The site on this target, an Smr domain-containing protein from Metamycoplasma salivarium, poses a mixed chemical problem. A binder must cover greasy leucine and isoleucine side chains and exposed glycine backbone while accommodating the polar and acidic groups beside them.

Target sequence: MRWFNNKLDLHGANINKATSMVLNKFYDFDSYDYEDELVIVCGRGTGALILLVEQLLNENSYKYDYELNNYTFYIWKK

Starting binder, an 85-residue minibinder: MSLNEKYEELLKETDRVGEEIPGAKEVAEGMKEVVRLLMKGDPKGMEKLNEIARKQGLPDIDVSPEDIPTVHPLLFARVARKAAQ

This is the structural model for those sequences.
């Protein structure tokens, strides 16, 4: 059985790489029915990454919460 | 498509969306001014973009000019949704 790493760290990623990383992680997250939480860390100085991740979450209809203190999204299935 | 062409398309799309979303016209004008300033190489363009981001509770955007056509519409959508409430 393959394990699912529920954390994705986008620190240092440019917009194009972050997009690919997030979409690939969404695909993996959806593939494991028993996985109930995904965590995406955007990192300091990342207004662009926050906007990007939020848009991708909304487009794919995930439930999520954003914690500004640690620049982190907590994501749950619909 | 060249960067200048992408900025010109961004102006047109921002204007179109500002007319389509109730209450978004003033927001769209501010977002278009950002693009005009950036096209001139005026540092006030990024200052204004980051001021708009901060009003939304976001950290500074701080992207290269090549990424503006991707990020600007994302910020505009967020601000426009708040204006429509």
């Amino acid at each position: 059985m393959r394990w699912f790493n529920n954390k994705l760290d986008l620190h240092g990623a440019n917009i194009n790489k972050a997009t690919s990383m997030v979409l690939n992680k969404f695909y993996d997250f959806d593939s494991y029915d028993y996985e109930d939480e995904l965590v995406i860390v955007c990192g300091r100085g990342t207004g662009a990454l926050i906007l990007l991740v939020e848009q991708l979450l909304n487009e794919n209809s995930y439930k999520y919460d954003y914690e500004l203190n640690n620049y982190t999204f907590y994501i749950w299935k619909k | 498509m060249s960067l200048n062409e992408k900025y010109e398309e961004l102006l047109k799309e921002t204007d179109r969306v500002g007319e389509e979303i109730p209450g978004a016209k003033e927001v769209a004008e501010g977002m278009k001014e950002v693009v005009r300033l950036l096209m001139k190489g005026d540092p006030k363009g990024m200052e204004k973009l980051n001021e708009i981001a901060r009003k939304q509770g976001l950290p500074d955007i701080d992207v290269s000019p090549e990424d503006i056509p991707t990020v600007h519409p994302l910020l505009f959508a967020r601000v426009a949704r708040k204006a429509a409430q």

All structures and binding outcomes here are computational estimates, and none has been measured. Each design mutates the template, the best binder so far, and is ranked against it.

## Design 1: Helix 4

Q: Binder Leu74 and Leu75 touch the target's Leu51, Leu74 also meets its Gln55, and Arg78 forms a salt bridge with its Glu54. What does Leu74→Tyr + Leu75→Phe + Arg78→His do?

A: The design ranks higher and becomes the template. Tyr74 adds target Leu52, Phe75 keeps Leu51, and His78 lies against Leu51 while hydrogen-bonding to Glu54. Binder Arg81 takes over the salt bridge. The rings probably cover this greasy patch more fully, though no mutation can be credited alone.

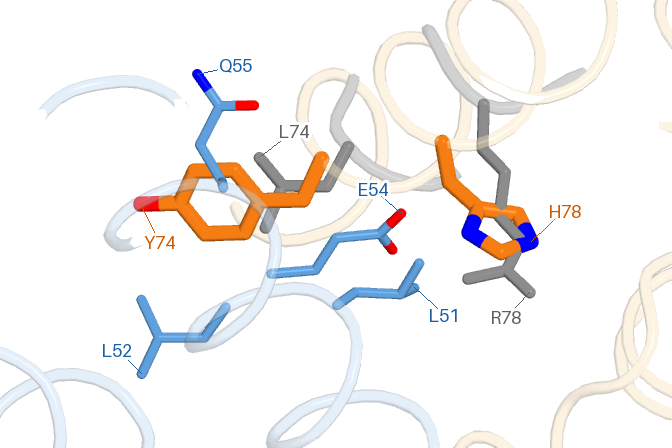
Leu74→Tyr and Arg78→His beside target Leu51, Leu52, Glu54 and Gln55, with old side chains gray, new ones orange and target residues blue. Each close-up shows one of several predicted models, with close polar atoms joined by dashes; some don't hold up in repeat predictions, and the text doesn't count them.

## Design 2: Helices 2 and 3

Q: Neither Gly23 nor Met46 of the binder keeps contact with the target. How does Gly23→Ala + Met46→Arg fare?

A: It ranks far lower, with no reliable bound structure. An added methyl or charge might disturb the binder's own packing.

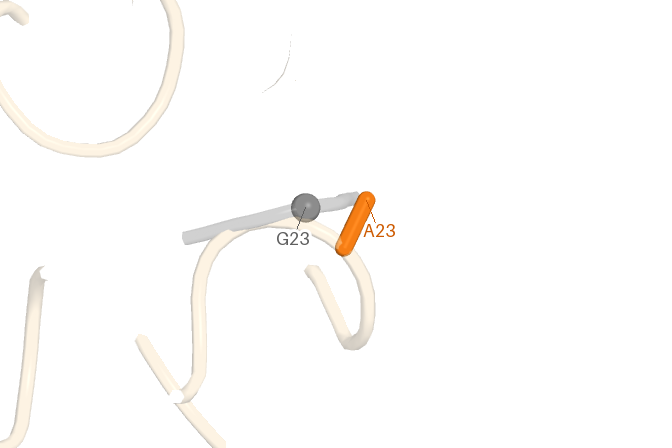
Gly23→Ala laid onto the template's pose, with no target residue close enough to draw.

## Design 3: Helices 1 and 4

Q: Binder Thr14 and Pro65 also lack steady target contacts. What follows from Thr14→Gly + Pro65→Leu?

A: The rank falls far lower, and the binder's placement is uncertain. Glycine can loosen a helix and proline often starts one, so either mutation might unsettle the fold.

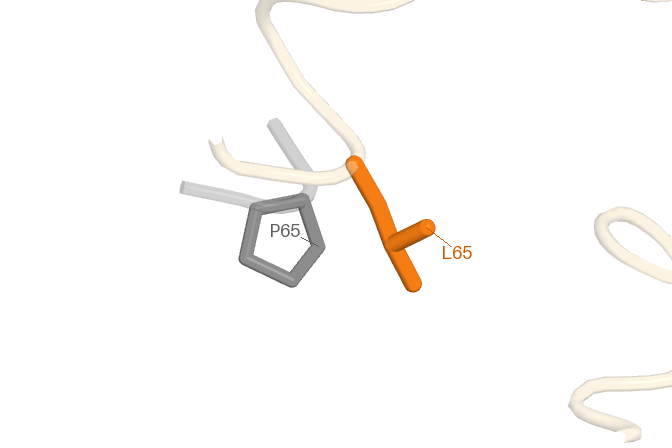
Pro65→Leu, with no target residue near enough to show.

## Design 4: Position 76

Q: Binder Phe76, in helix 4, has no regular target partner. What about Phe76→Leu?

A: It ranks about the same, so the template stays. Leu76 remains off the interface, while binder Val71 regains a contact with target Ala48 that design 1 lost. The ring seems dispensable.

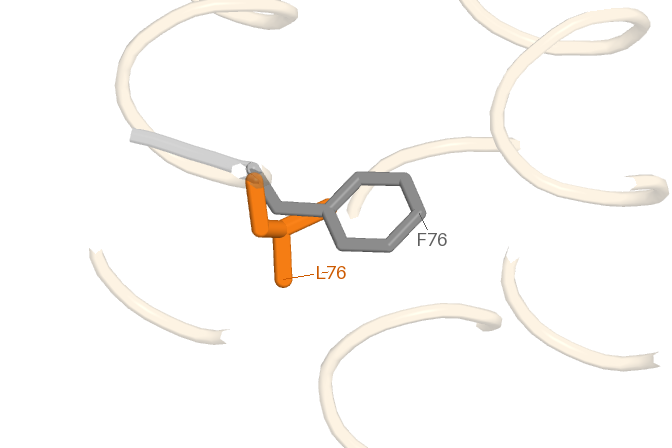
Phe76→Leu, with no target residue in drawing range.

## Design 5: Loop and helix 4

Q: The binder's loop residues Leu58 and Ile61, and Phe75 in helix 4, all touch target Leu51; Ile61 also meets Gly47. What does Leu58→Tyr + Ile61→Phe + Phe75→Leu bring?

A: This design ranks far lower. Tyr58 adds target Ile50 and a hydrogen bond to Glu54, and Phe61 adds Ala48, but Leu75 only grazes Leu51. Binder His78 loses Leu51 and its bond to Glu54, while Pro59 leaves target Tyr71. A bulkier loop may gain contacts at the expense of helix 4.

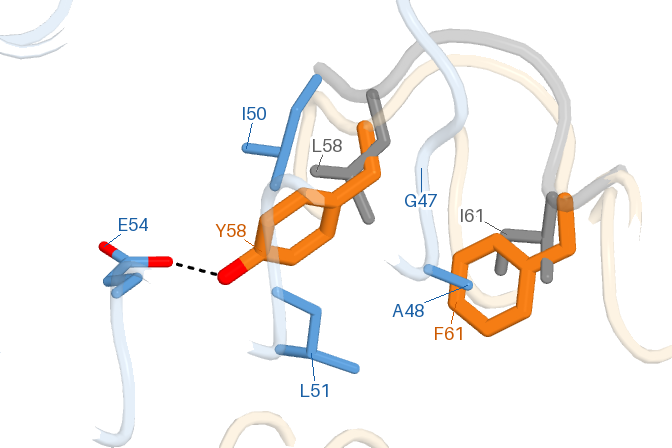
Ile61→Phe and Leu58→Tyr with target Gly47, Ala48, Ile50, Leu51 and Glu54.

## Design 6: Positions 23 and 65

Q: Binder Gly23 and Pro65 both sit off the interface. How does the pairing Gly23→Ala + Pro65→Leu do?

A: It ranks far lower, and no dependable complex emerges. Both mutations change backbone preferences, which could alter the fold, but their effects cannot be separated here.

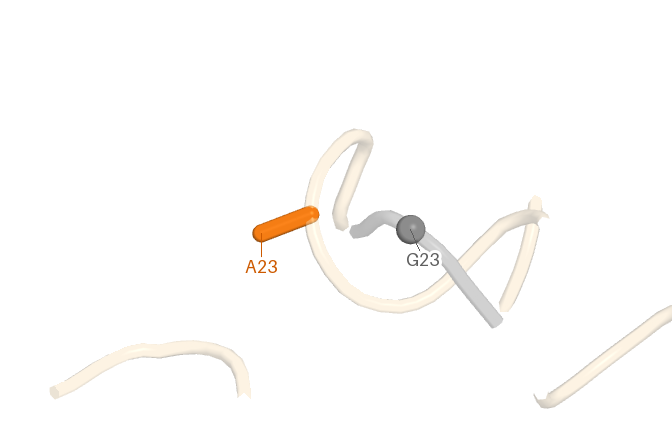
Gly23→Ala, with no target residue close enough to appear.

## Design 7: Positions 58 and 81

Q: Binder Leu58 touches target Leu51. Arg81, in helix 4, pairs with the target's Glu54, hydrogen-bonds to Gln55 and rests against Asn58. What happens with Leu58→Val + Arg81→Phe?

A: The result ranks far lower, with an unresolved binding position. Phenylalanine cannot replace arginine's charge or hydrogen bonds, and valine has less reach than leucine; either could matter.

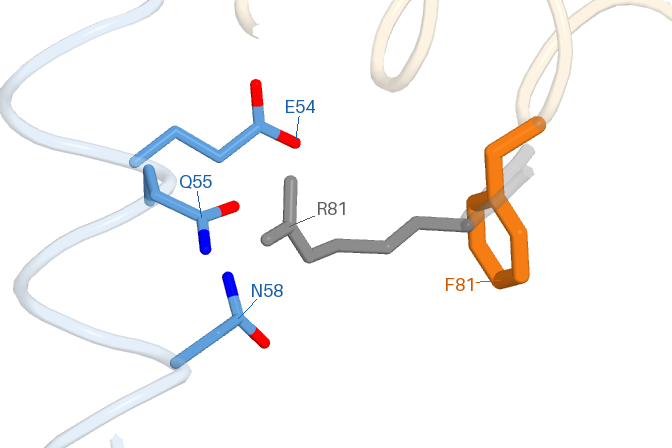
Arg81→Phe laid onto the template's pose beside target Glu54, Gln55 and Asn58.

## Design 8: Positions 63, 75 and 81

Q: Binder Val63, in the loop, brushes target Ala48, Phe75 covers Leu51, and Arg81 engages Glu54, Gln55 and Asn58. Where does Val63→Ala + Phe75→Val + Arg81→Ala rank?

A: Far lower, without a trustworthy model of the complex. Every side chain shrinks, probably sacrificing both greasy cover and polar bonds.

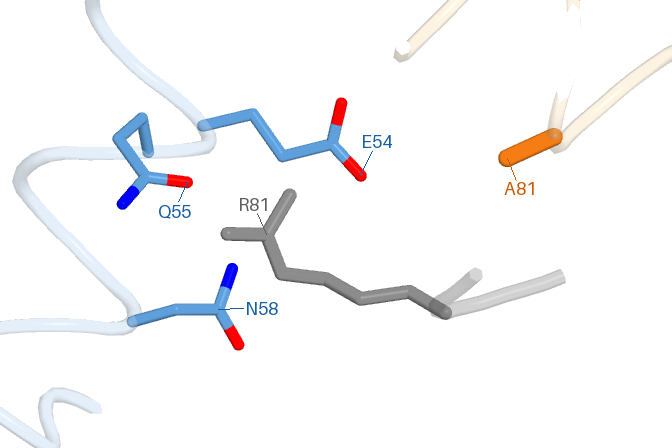
Arg81→Ala overlaid on the template's pose near target Glu54, Gln55 and Asn58.

## Design 9: Position 35

Q: Binder Val35, in helix 2, makes no lasting target contact. What comes of Val35→Ile?

A: The design ranks far lower and cannot be placed with confidence. Interface contacts do not explain this; the extra carbon may crowd the binder's interior.

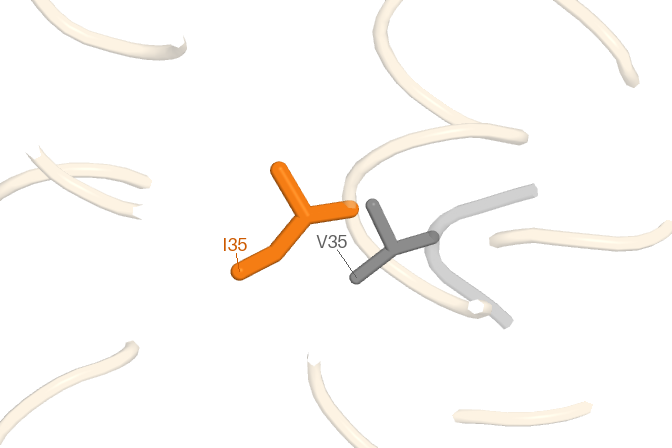
Val35→Ile, with no target residue near enough to draw.

## Design 10: Positions 59, 62 and 81

Q: In the binder's loop, Pro59 rests on target Gly47, Ile50 and Tyr71, and Asp62 skims Gly45. Binder Arg81 holds the bridge to target Glu54. How does Pro59→Val + Asp62→Lys + Arg81→Gln compare?

A: It ranks far lower, and its binding geometry is uncertain. Glutamine can hydrogen-bond but cannot form a salt bridge, while the loop loses a rigid ring and has a charge reversed. Any of these could contribute.

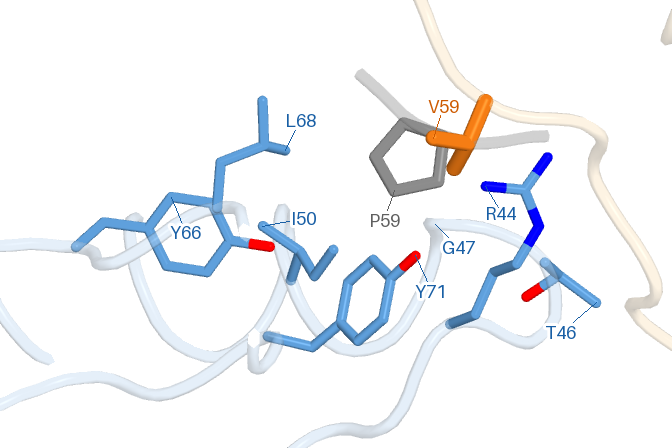
Pro59→Val among target Arg44, Thr46, Gly47, Ile50, Tyr66, Leu68 and Tyr71.

## Design 11: Position 4

Q: Binder Asn4, in helix 1, has no steady target partner. What is the effect of Asn4→Gln?

A: The rank is essentially unchanged, and the template stays. Gln4 remains off the interface, where a similar amide seems tolerated, although binder Ile61 slips off target Leu51.

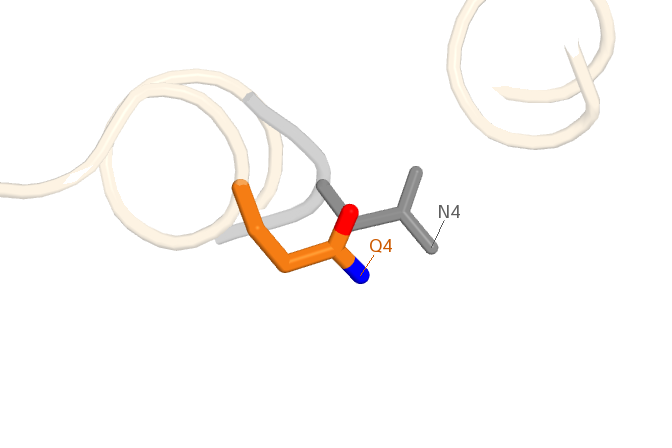
Asn4→Gln, with no target residue within drawing distance.

## Design 12: Position 73

Q: Binder Pro73 lies in helix 4 without a sustained target contact. What does Pro73→Ser do?

A: It ranks higher and is the new template. Ser73 also stays off the target, but binder Asp67 picks up target Ile15 as Ile61 releases Leu51. Serine supplies the backbone NH that proline lacks, which may let the helix settle better.

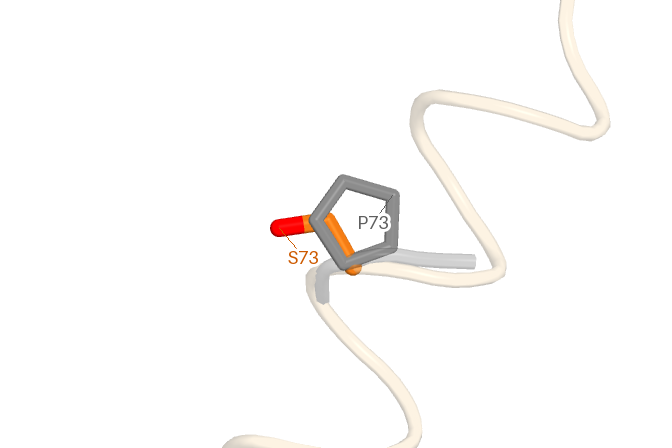
Pro73→Ser, with no target residue close enough to show.

## Design 13: Position 23

Q: Binder Gly23, in helix 2, still has no regular target contact. How does Gly23→Ala fare alone?

A: Far lower is where it ranks. Ala23 stays off the interface, yet binder Pro59 loses target Gly45, and His78 no longer lies snugly against Glu54. The fold may need glycine's small size or flexibility here, which could also account for designs 2 and 6.

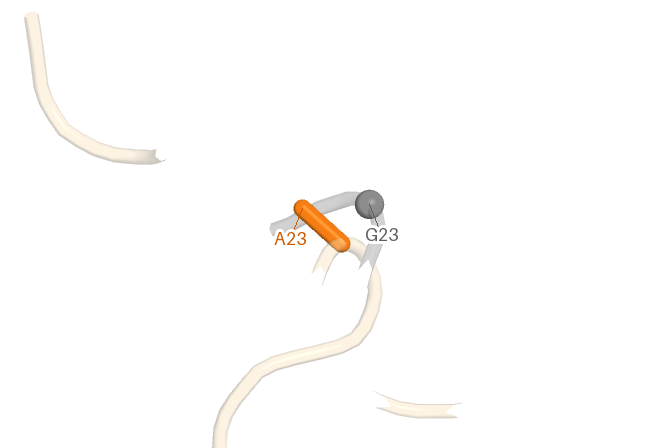
Gly23→Ala, with no target residue nearby to draw.

## Design 14: Position 7

Q: Binder Tyr7, in helix 1, sits off the interface. What follows from Tyr7→Phe?

A: The design ranks lower. Target contacts are unchanged and offer no explanation; the hydroxyl may serve the binder's own structure.

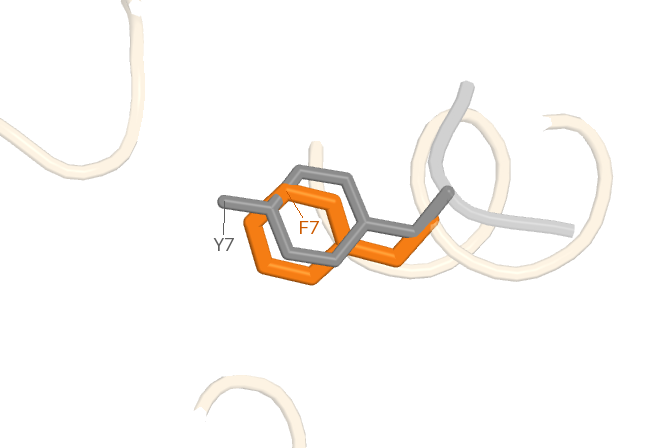
Tyr7→Phe, with no target residue in range.

## Design 15: Positions 58 and 59

Q: Binder Leu58 touches target Leu51, and Pro59 spans its Gly45, Gly47, Ile50 and Tyr71. What about Leu58→Tyr + Pro59→Val?

A: This pair ranks far lower. Tyr58 again reaches target Ile50 and hydrogen-bonds to Glu54, while Val59 gains Thr46 but gives up Gly47 and Ile50. The loop's original shape may matter more than an added hydrogen bond.

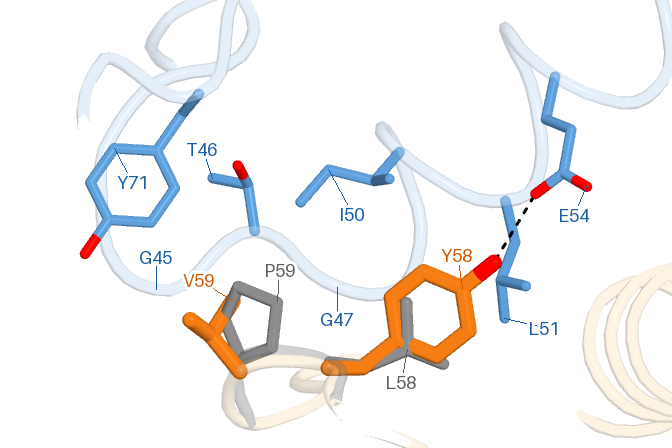
Pro59→Val and Leu58→Tyr with target Gly45, Thr46, Gly47, Ile50, Leu51, Glu54 and Tyr71.

## Design 16: Positions 72 and 76

Q: Neither His72 nor Phe76, in the binder's helix 4, steadily touches the target. How does His72→Ile + Phe76→Leu compare?

A: It ranks higher and takes over as template. Both new residues stay off the interface, but binder Val71 gains target Ile15 and Ala48, and Pro59 adds Thr46. Internal repacking may seat the helix better. Phe76→Leu alone made little difference on an earlier template, hinting at a role for Ile72 or the combination.

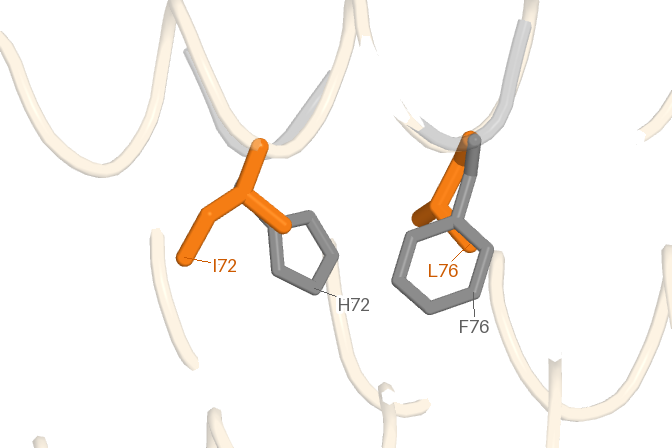
His72→Ile and Phe76→Leu, with no target residue close enough to include.

## Design 17: Position 74

Q: Binder Tyr74 lies across target Leu51, Leu52 and Gln55. What happens with Tyr74→Arg?

A: It ranks far lower, leaving no credible bound arrangement. A flexible, charged side chain probably suits these leucines less than the tyrosine ring or the original leucine does.

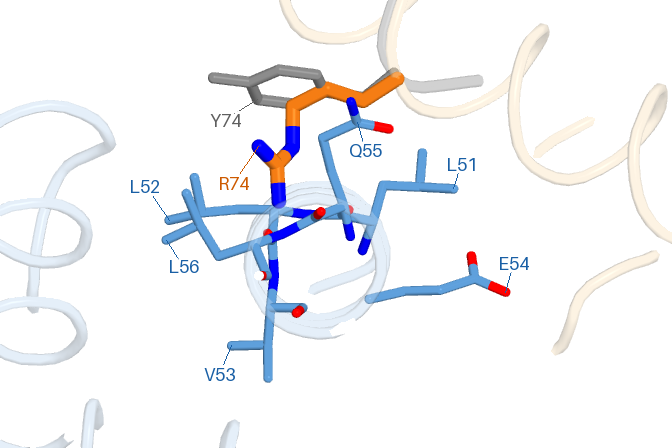
Tyr74→Arg laid onto the template's pose beside target Leu51, Leu52, Val53, Glu54, Gln55 and Leu56.

## What this target wants

Design 16 is the best overall, ranking far higher than the start with a confidently predicted interface. It carries His72→Ile + Pro73→Ser + Leu74→Tyr + Leu75→Phe + Phe76→Leu + Arg78→His.

Final sequence: MSLNEKYEELLKETDRVGEEIPGAKEVAEGMKEVVRLLMKGDPKGMEKLNEIARKQGLPDIDVSPEDIPTVISYFLAHVARKAAQ

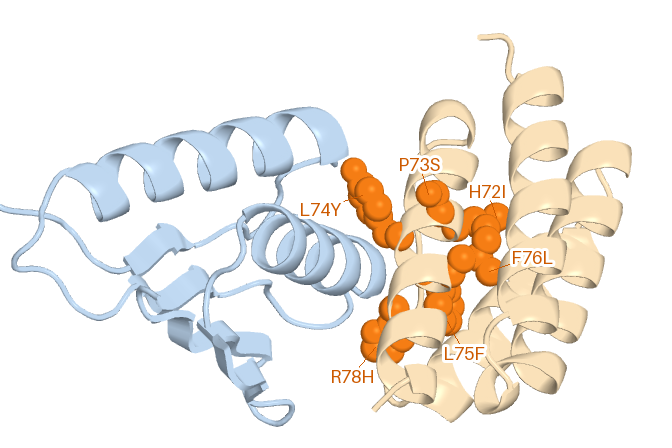
The final complex, with the target pale blue, the binder pale orange and side chains that differ from the start as orange spheres.

The predictions favor aromatic cover for the target's leucines, from binder Tyr74 and Phe75. The polar edge suits a hydrogen-bonding His78 at target Glu54 and a long, positive Arg81 at Glu54, Gln55 and Asn58. Binder Asp67 and the small, greasy Val71 meet target Ile15.

In the binder's loop, the predictions favor aliphatic Leu58 and Ile61 and rigid Pro59 against the target's stretch from Gly45 to Leu51, with the backbone of Asp60 hydrogen-bonded to that of target Gly47. Off the interface, they favor Ile72, Ser73 and Leu76, and keeping Gly23, Val35 and Tyr7.

They disfavor arginine at binder position 74 and even slight enlargement at 23 or 35. Bulkier loop residues, smaller residues at 75 and replacements for Arg81 also look risky, though these were tried only in combination.